# Antibody Fv variants against a Xenorhabdus carrier domain

The target is a carrier domain-containing protein from Xenorhabdus.

Target sequence: MTDPELKNWLIDYLTPYFQRHDIPIGVHVSFDSLGLDSSSRVTLIAQLEKVLQKKLDPILGYEYPTIQSLTEYILQSEQTS

Starting Fv, numbered sequentially along each chain: VH: QVQLQESGPGLVKPSETLSLTCTVSGFSLDPNFNHWVRQAPGKGLEWLGVINSVGLAAYNTPFTSRLTISVDTSKNQFSLKLSSVTAADTAVYYCARRDIRQDMHWGQGTLVTVSS VL: EIVLTQSPDFQSVTPKEKVTITCRASQSVDDYLHWYQQKPDQSPKLLIKHASELASGIPSRFSGSGSGTDFTLTINSLEAEDAATYYCQQTGSATRTFGQGTKLEIK

Co-folded model of the target and the binder:
């Protein structure tokens, strides 16, 4: 999965959160600003596991709390594996 | 090979609720995203909304008070309900699904006419 | 709402010529701009994604360029089957929008 593909998947997934908070789409917007609580972040990571077909630590939704940072982590970990 | 098919009444009376279903075949709705788009006869494309894999939706601003998009994952279906329709809501309604490669798969569209 | 304005609204063109269609956004959409082709009585078909990437199965005579607010769809050496209406769409905001469309006809 490429950088643009993953970023756009995350944008599509988070579009309802951007709309509800009247925040322009951006890859540097924090998940806190988008109103994701602990269960929403766990759900996001679970949906990513399905897309990527690999196990992910749910803590990633906290450690990498933007589309940009989460994407960078995921793609770097695929390169080093 | 994803296939989408819209279904529902082709004629709806003014002030009533337009109700459409999109049936997806080929694989599960998860984790891909489902959109509705419409096109009035002889006019351009108008995006209505999207629903994500967990049932959260975003809507085009003029429609936020009248439009509901929902998903039934047990039936591989997502639906559209547009309340208080007028003649201005006469259009071909398309459902569409974005895949992981960011390609779009469209249904064939269904004409809904709002008339007395 | 981000308004997309296409130019021209209509163009009559000769086969094998180069065709250029523009799309201007009222505010920056980065590269979240896509191009669709729609033939009469058919569903839209994705041509270009993310400003410049060809969608699956699209001939290489189609290309896209631009970023921010100004975008171009180019058809090199037009073919008769390319007679259609073309739309740009932005996904850089929560409310997606389409341009008004550009109709291409063959002379």
């Amino acid at each position: 999965m490429t950088d643009p593909e993953l970023k756009n998947w995350l944008i599509d997934y988070l579009t309802p959160y951007f709309q509800r908070h009247d925040i322009p789409i951006g890859v540097h917007v924090s998940f806190d600003s988008l109103g994701l609580d602990s269960s929403s972040r766990v759900t996001l990571i679970a949906q990513l596991e399905k897309v990527l077909q690999k196990k992910l630590d749910p803590i990633l939704g906290y450690e990498y709390p933007t589309i940009q940072s989460l994407t960078e982590y995921i793609l770097q970990s695929e390169q080093t594996s | 090979q994803v296939q989408l098919q819209e279904s529902g009444p082709g004629l709806v009376k003014p002030s009533e609720t337009l109700s459409l279903t999109c049936t997806v075949s080929g694989f599960s709705l998860d984790p891909n995203f489902n959109h509705w788009v419409r096109q009035a006869p002889g006019k351009g494309l108008e995006w209505l909304g999207v629903i994500n894999s967990v049932g959260l939706a975003a809507y085009n601003t003029p429609f936020t008070s009248r439009l509901t998009i929902s998903v039934d994952t047990s039936k591989n279906q997502f639906s559209l309900k547009l309340s208080s329709v007028t003649a201005a809501d006469t259009a071909v309604y398309y459902c569409a699904r974005r895949d992981i490669r960011q390609d779009m798969h469209w249904g064939q569209g269904t004409l809904v006419t709002v008339s007395s | 709402e981000i308004v997309l304005t296409q130019s021209p609204d209509f163009q009559s063109v000769t086969p094998k010529e180069k065709v250029t269609i523009t799309c201007r956004a009222s505010q920056s959409v980065d590269d979240y701009l896509h191009w669709y082709q729609q033939k009469p009585d058919q569903s839209p078909k994705l041509l270009i994604k993310h400003a410049s990437e060809l969608a699956s199965g699209i001939p290489s005579r189609f290309s896209g360029s631009g970023s921010g607010t100004d975008f171009t769809l180019t058809i090199n050496s037009l073919e008769a089957e390319d007679a259609a209406t073309y739309y740009c769409q932005q996904t850089g905001s929560a409310t997606r929008t389409f341009g008004q469309g550009t109709k291409l006809e063959i002379k």

All structures and binding effects here come from computation, and none has been measured.

1. What follows from VH edits F to Y at position 33 and R to A at position 101? VH F33, in CDR-H1, rests against target W9, D12 and Y13; VH R101, in CDR-H3, forms a salt bridge with target E5. Predicted affinity is far lower, with no reliable pose. The added hydroxyl, the lost charge or both could be responsible.

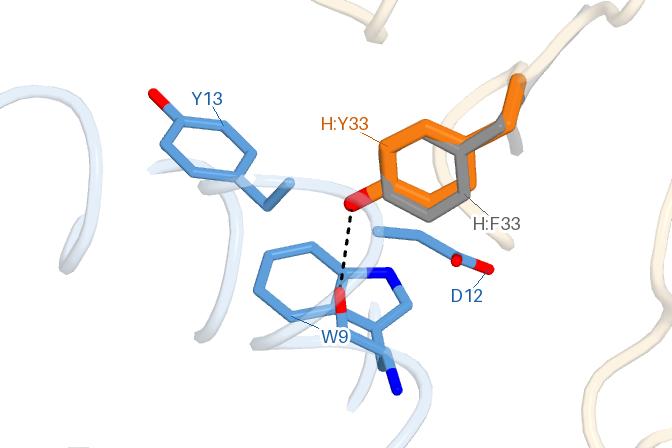
VH F to Y at position 33 beside target W9, D12 and Y13, with the old side chain gray, the new orange and the target blue. Throughout, dashed lines are the polar contacts of just the one model drawn; the text counts only contacts that most of the models share.

2. What about V to Q at position 54 and A to T at position 58, in VH CDR-H2? The valine touches target Y13 and Q47, the alanine target T15, P16 and Q19. The pair comes out far behind in the prediction. Its placement is uncertain, but larger, more polar side chains may fit poorly here.

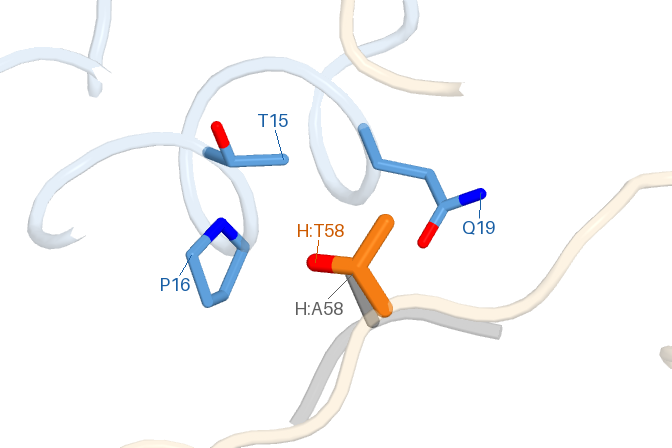
VH A to T at position 58, with target T15, P16 and Q19.

3. How do VH edits F to R at position 33 and N to Y at position 52 fare? The phenylalanine meets target W9, D12 and Y13, and the asparagine hydrogen-bonds to that tyrosine's backbone. The modelled interaction gets much weaker. No dependable structure emerges; buried charge and crowding are both possibilities.

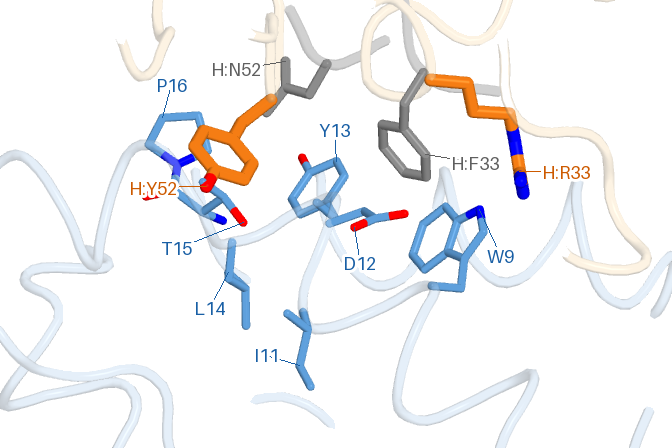
VH F to R at position 33 and N to Y at position 52, overlaid on the template's pose near target W9, D12 and Y13.

4. What happens with VH edits D to E at position 30, which grazes target K50, and A to L at position 58, beside target T15, P16 and Q19? The variant is inferior by the score. Both side chains lengthen, but without a trustworthy pose the cause stays open.

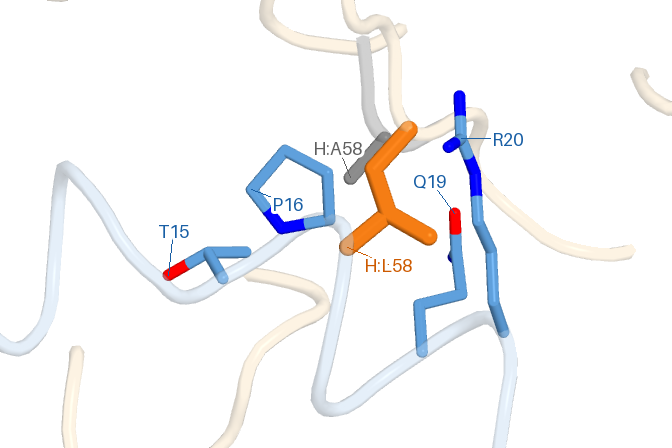
VH A to L at position 58, overlaid on the template's pose near target T15, P16, Q19 and R20.

5. What if VH F to Y at position 33 accompanies VL R to P at position 96? Both old residues contact target D12, the CDR-L3 arginine through a salt bridge, alongside a hydrogen bond to target T15. Predicted affinity is much lower, and the pose is unresolved. Proline cannot supply those bonds, though the tyrosine is also suspect.

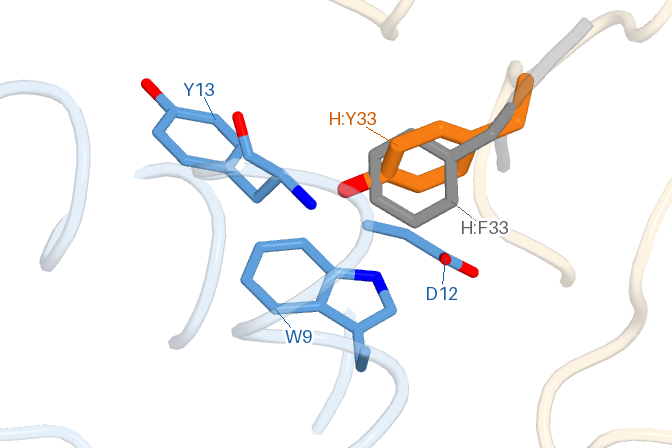
VH F to Y at position 33, with target W9, D12 and Y13.

6. What comes of VH edits R to K at position 101 and Q to N at position 102? The arginine pairs with target E5; the glutamine touches target E5 and N8. Predicted affinity is about unchanged, so the template stays. The lysine only brushes target E5, while the asparagine touches target N8 and hydrogen-bonds to the target P4 backbone, perhaps compensating.

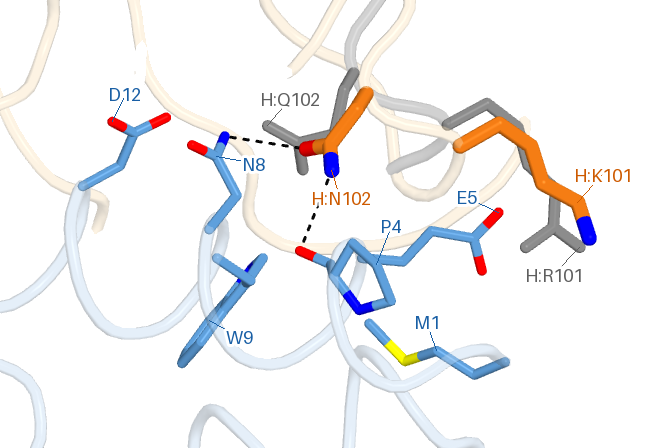
VH R to K at position 101 and Q to N at position 102, near target P4, E5 and N8.

7. How about VH edits F to K at position 33, against target W9, D12 and Y13, and R to E at position 101, opposite target E5? The modelled interaction gets far weaker, with no settled pose. Lost aromatic packing and repulsion between glutamates are plausible causes.

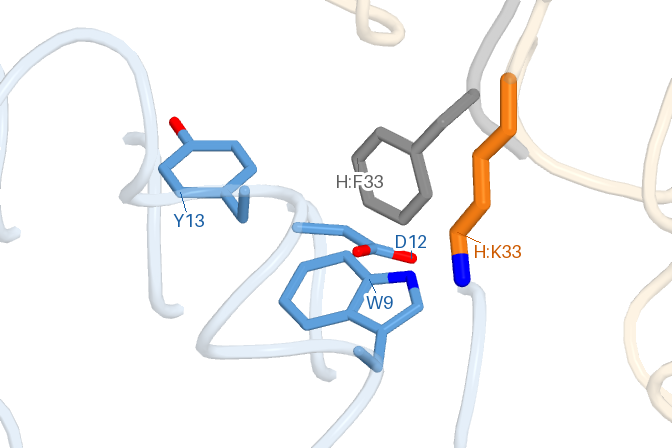
VH F to K at position 33, with target W9, D12 and Y13.

8. Where do VH edits V to N at position 54 and R to H at position 98 lead? The valine lies against target Y13 and Q47; the arginine forms a salt bridge with target D12. This variant comes out behind in the prediction. Its contacts are uncertain, but losing nonpolar surface or positive charge may matter.

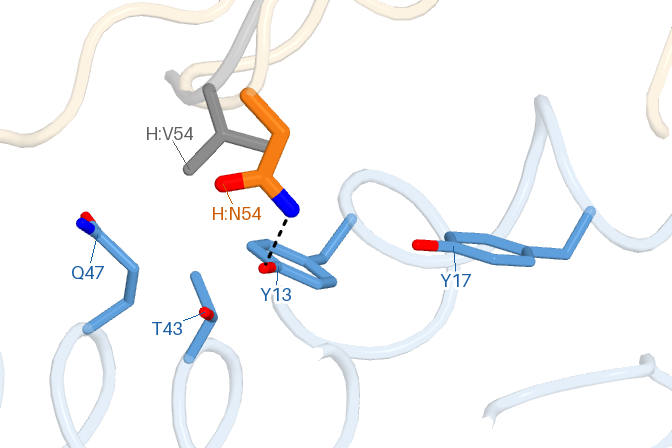
VH V to N at position 54, with target Y13, Y17, T43 and Q47.

9. What results from VH edits A to R at position 58, beside target T15, P16 and Q19, and R to K at position 101, paired with target E5? The design is far inferior by the score and cannot be placed reliably. Since trial 6 tolerates the lysine, the bulky new arginine is the likelier cause.

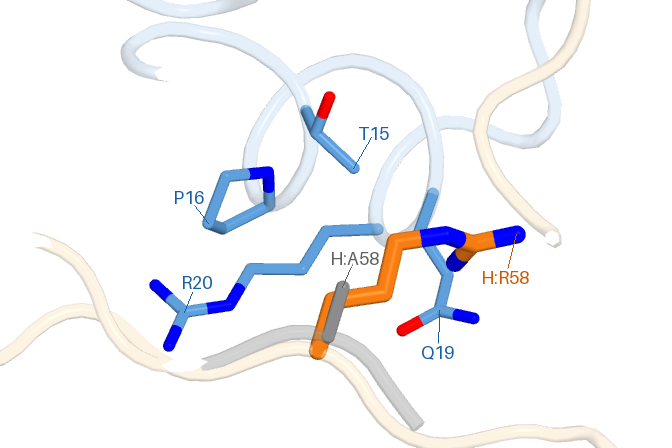
VH A to R at position 58, overlaid on the template's pose near target T15, P16, Q19 and R20.

10. How do VH edits S to P at position 53 and I to V at position 100 fare? The serine hydrogen-bonds to target Q47; the isoleucine touches target M1 and V51. Predicted affinity is far higher, and both edits enter the template. The proline lies against target Y13 and the valine keeps target V51, although VL E53 now sits near the like-charged target E5. Proline may stiffen CDR-H2 while adding nonpolar contact, but neither edit is tested alone.

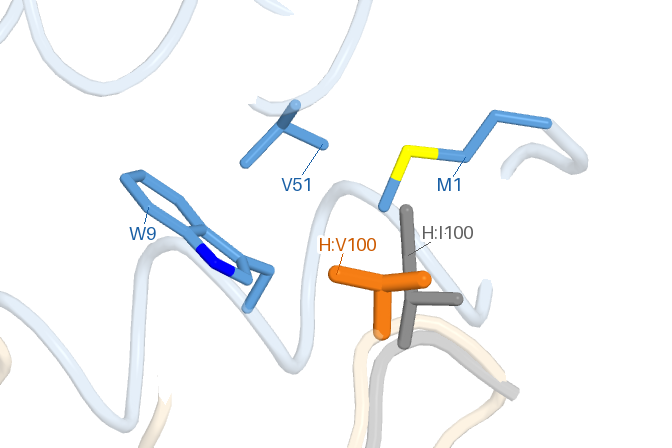
VH I to V at position 100, with target M1, W9 and V51.

11. What about VH N to Y at position 52 with VL Y to V at position 32? The asparagine bonds to the target Y13 backbone; the CDR-L1 tyrosine covers target N8 and I11. The modelled interaction gets much weaker. VH Y52 reaches target W9, Y13 and Q47, but VH P53 and V54 lose target Y13, suggesting that the ring displaces its neighbours. VL V32 scarcely reaches target N8.

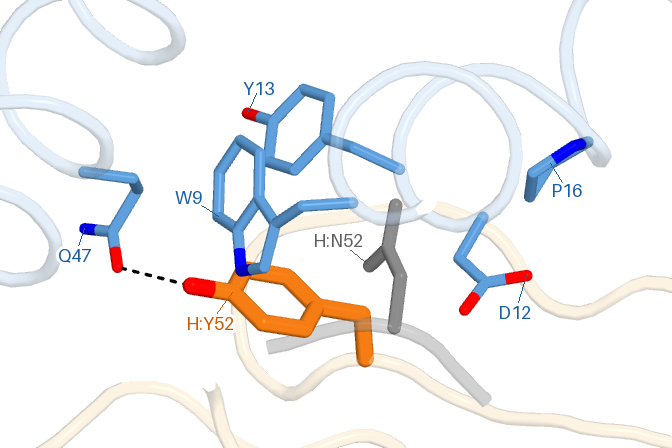
VH N to Y at position 52, near target W9, Y13 and Q47.

12. What follows from VH edits F to L at position 33, against target W9, D12 and Y13, and V to F at position 100, against target V51? The pair falls far behind in the prediction. VH F100 adds target M1 and L52, but VH L33 and V54 both lose target Y13. The added bulk apparently cannot offset the disturbed packing, and may contribute to it.

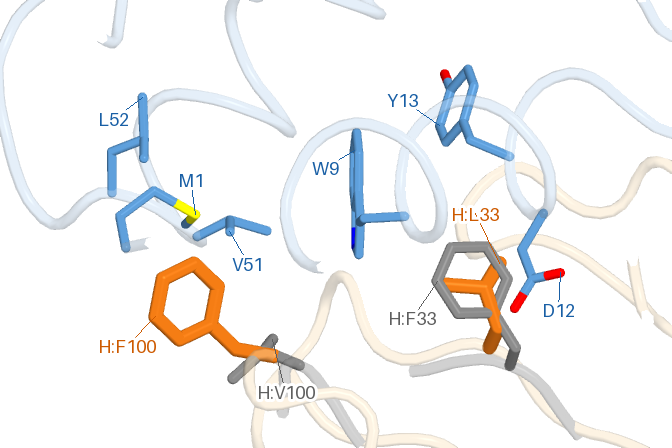
VH F to L at position 33 and V to F at position 100, near target M1, W9, Y13 and V51.

13. What happens with VH F to M at position 33 and VL R to Q at position 96? The ring meets target W9, D12 and Y13; the arginine bonds to target D12 and T15. The modelled interaction gets stronger, making this the template. Methionine keeps all three contacts, glutamine hydrogen-bonds to target D12, and the VH P31 backbone bonds to target W9. VH R98 also loses its salt bridge to target D12, so neutral partners may suffice there.

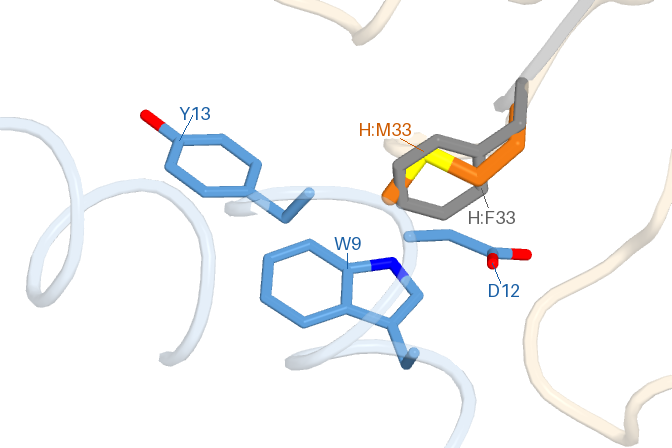
VH F to M at position 33, with target W9, D12 and Y13.

14. What if VH A to I at position 58, touching target T15 and P16, joins VL H to M at position 34, grazing target N8? Predicted affinity is much lower. The isoleucine adds target Q19, but VH Y59 loses its backbone hydrogen bond to that residue, and the methionine finds no steady partner. Extra bulk may shift CDR-H2, at a cost that a new salt bridge between VH D30 and target K50 does not repay.

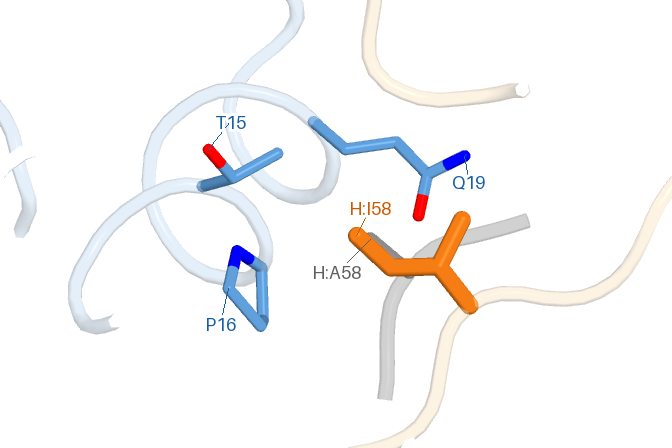
VH A to I at position 58, with target T15, P16 and Q19.

15. How about VH M to F at position 33 with VL T to Y at position 91? The methionine contacts target W9, D12 and Y13; the CDR-L3 threonine hydrogen-bonds to target N8. The variant is superior by the score and becomes the template. Phenylalanine keeps the same partners, while tyrosine retains the bond and adds packing against target N8 and I11. That broader coverage may help, as may the new contact of VH V100 with target W9.

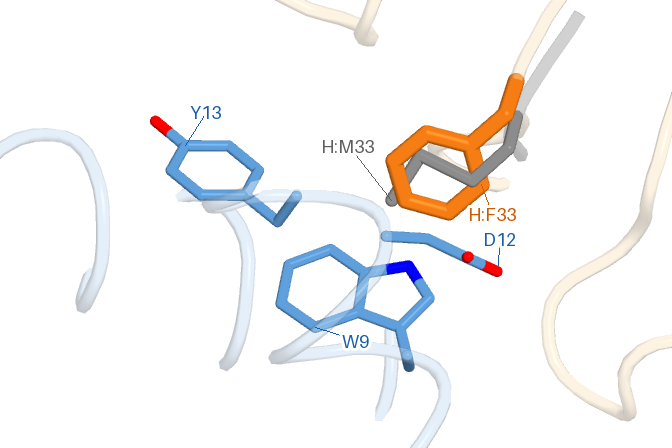
VH M to F at position 33, with target W9, D12 and Y13.

16. What comes of VH A to S at position 58 and VL G to R at position 92? The alanine touches target Q19; the glycine shares a backbone hydrogen bond with target I25. Predicted affinity is lower. Arginine still bonds to that backbone, but serine only skims the target, and hydrogen bonds to target W9 and E5 disappear. Either edit might nudge the interface out of alignment.

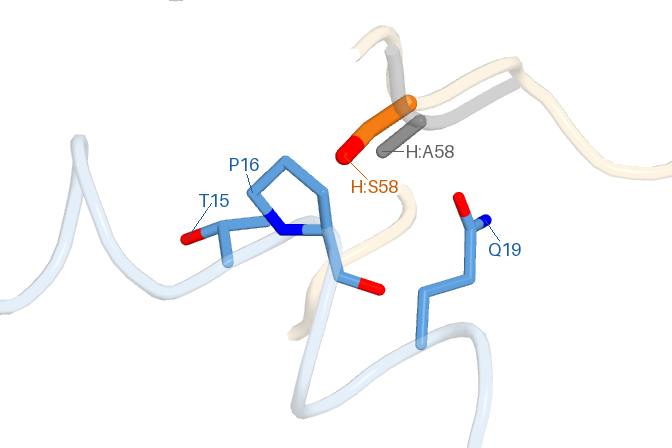
VH A to S at position 58, with target T15, P16 and Q19.

17. Where do VH F to I at position 33 and VL Y to P at position 91 lead? The phenylalanine lies against target W9, D12 and Y13, the tyrosine against target N8 and I11. The design comes out far behind in the prediction. Isoleucine keeps the same partners, but proline hardly reaches the target and VL Y32 loses target I25. Reduced VL contact is a likely cause, though isoleucine's branched shape may also count.

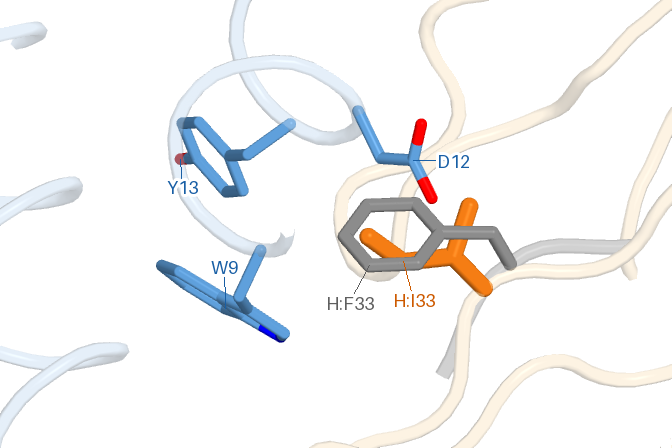
VH F to I at position 33, with target W9, D12 and Y13.

The best design comes from trial 15, with a confidently modelled interface and predicted affinity far higher than at the start. It carries VH S to P at position 53 and I to V at position 100, plus VL T to Y at position 91 and R to Q at position 96.

Its sequence: VH: QVQLQESGPGLVKPSETLSLTCTVSGFSLDPNFNHWVRQAPGKGLEWLGVINPVGLAAYNTPFTSRLTISVDTSKNQFSLKLSSVTAADTAVYYCARRDVRQDMHWGQGTLVTVSS VL: EIVLTQSPDFQSVTPKEKVTITCRASQSVDDYLHWYQQKPDQSPKLLIKHASELASGIPSRFSGSGSGTDFTLTINSLEAEDAATYYCQQYGSATQTFGQGTKLEIK

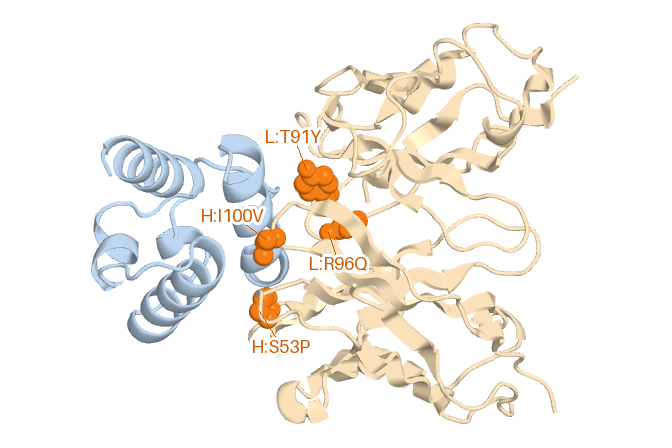
The final complex, with the target pale blue, the binder pale orange and side chains that differ from the start as orange spheres.

The predictions favor close, largely nonpolar packing around the target's helical W9 and Y13: phenylalanine or methionine at VH 33, proline at VH 53, and valine at VH 54 and 100, with VH N52 supplying a hydrogen bond to the target backbone. They also favor tyrosines at VL 32 and 91 over target N8, I11 and I25, and a positive side chain at VH 101 near target E5. Neutral glutamine serves at VL 96, so salt bridges to target D12 appear dispensable.

They disfavor tyrosine, charged or branched aliphatic residues at VH 33, tyrosine at VH 52, polar replacements at VH 54, proline at VL 91 or 96, and every tested replacement of VH A58. Because all edits come in pairs, these preferences for individual positions remain inferences.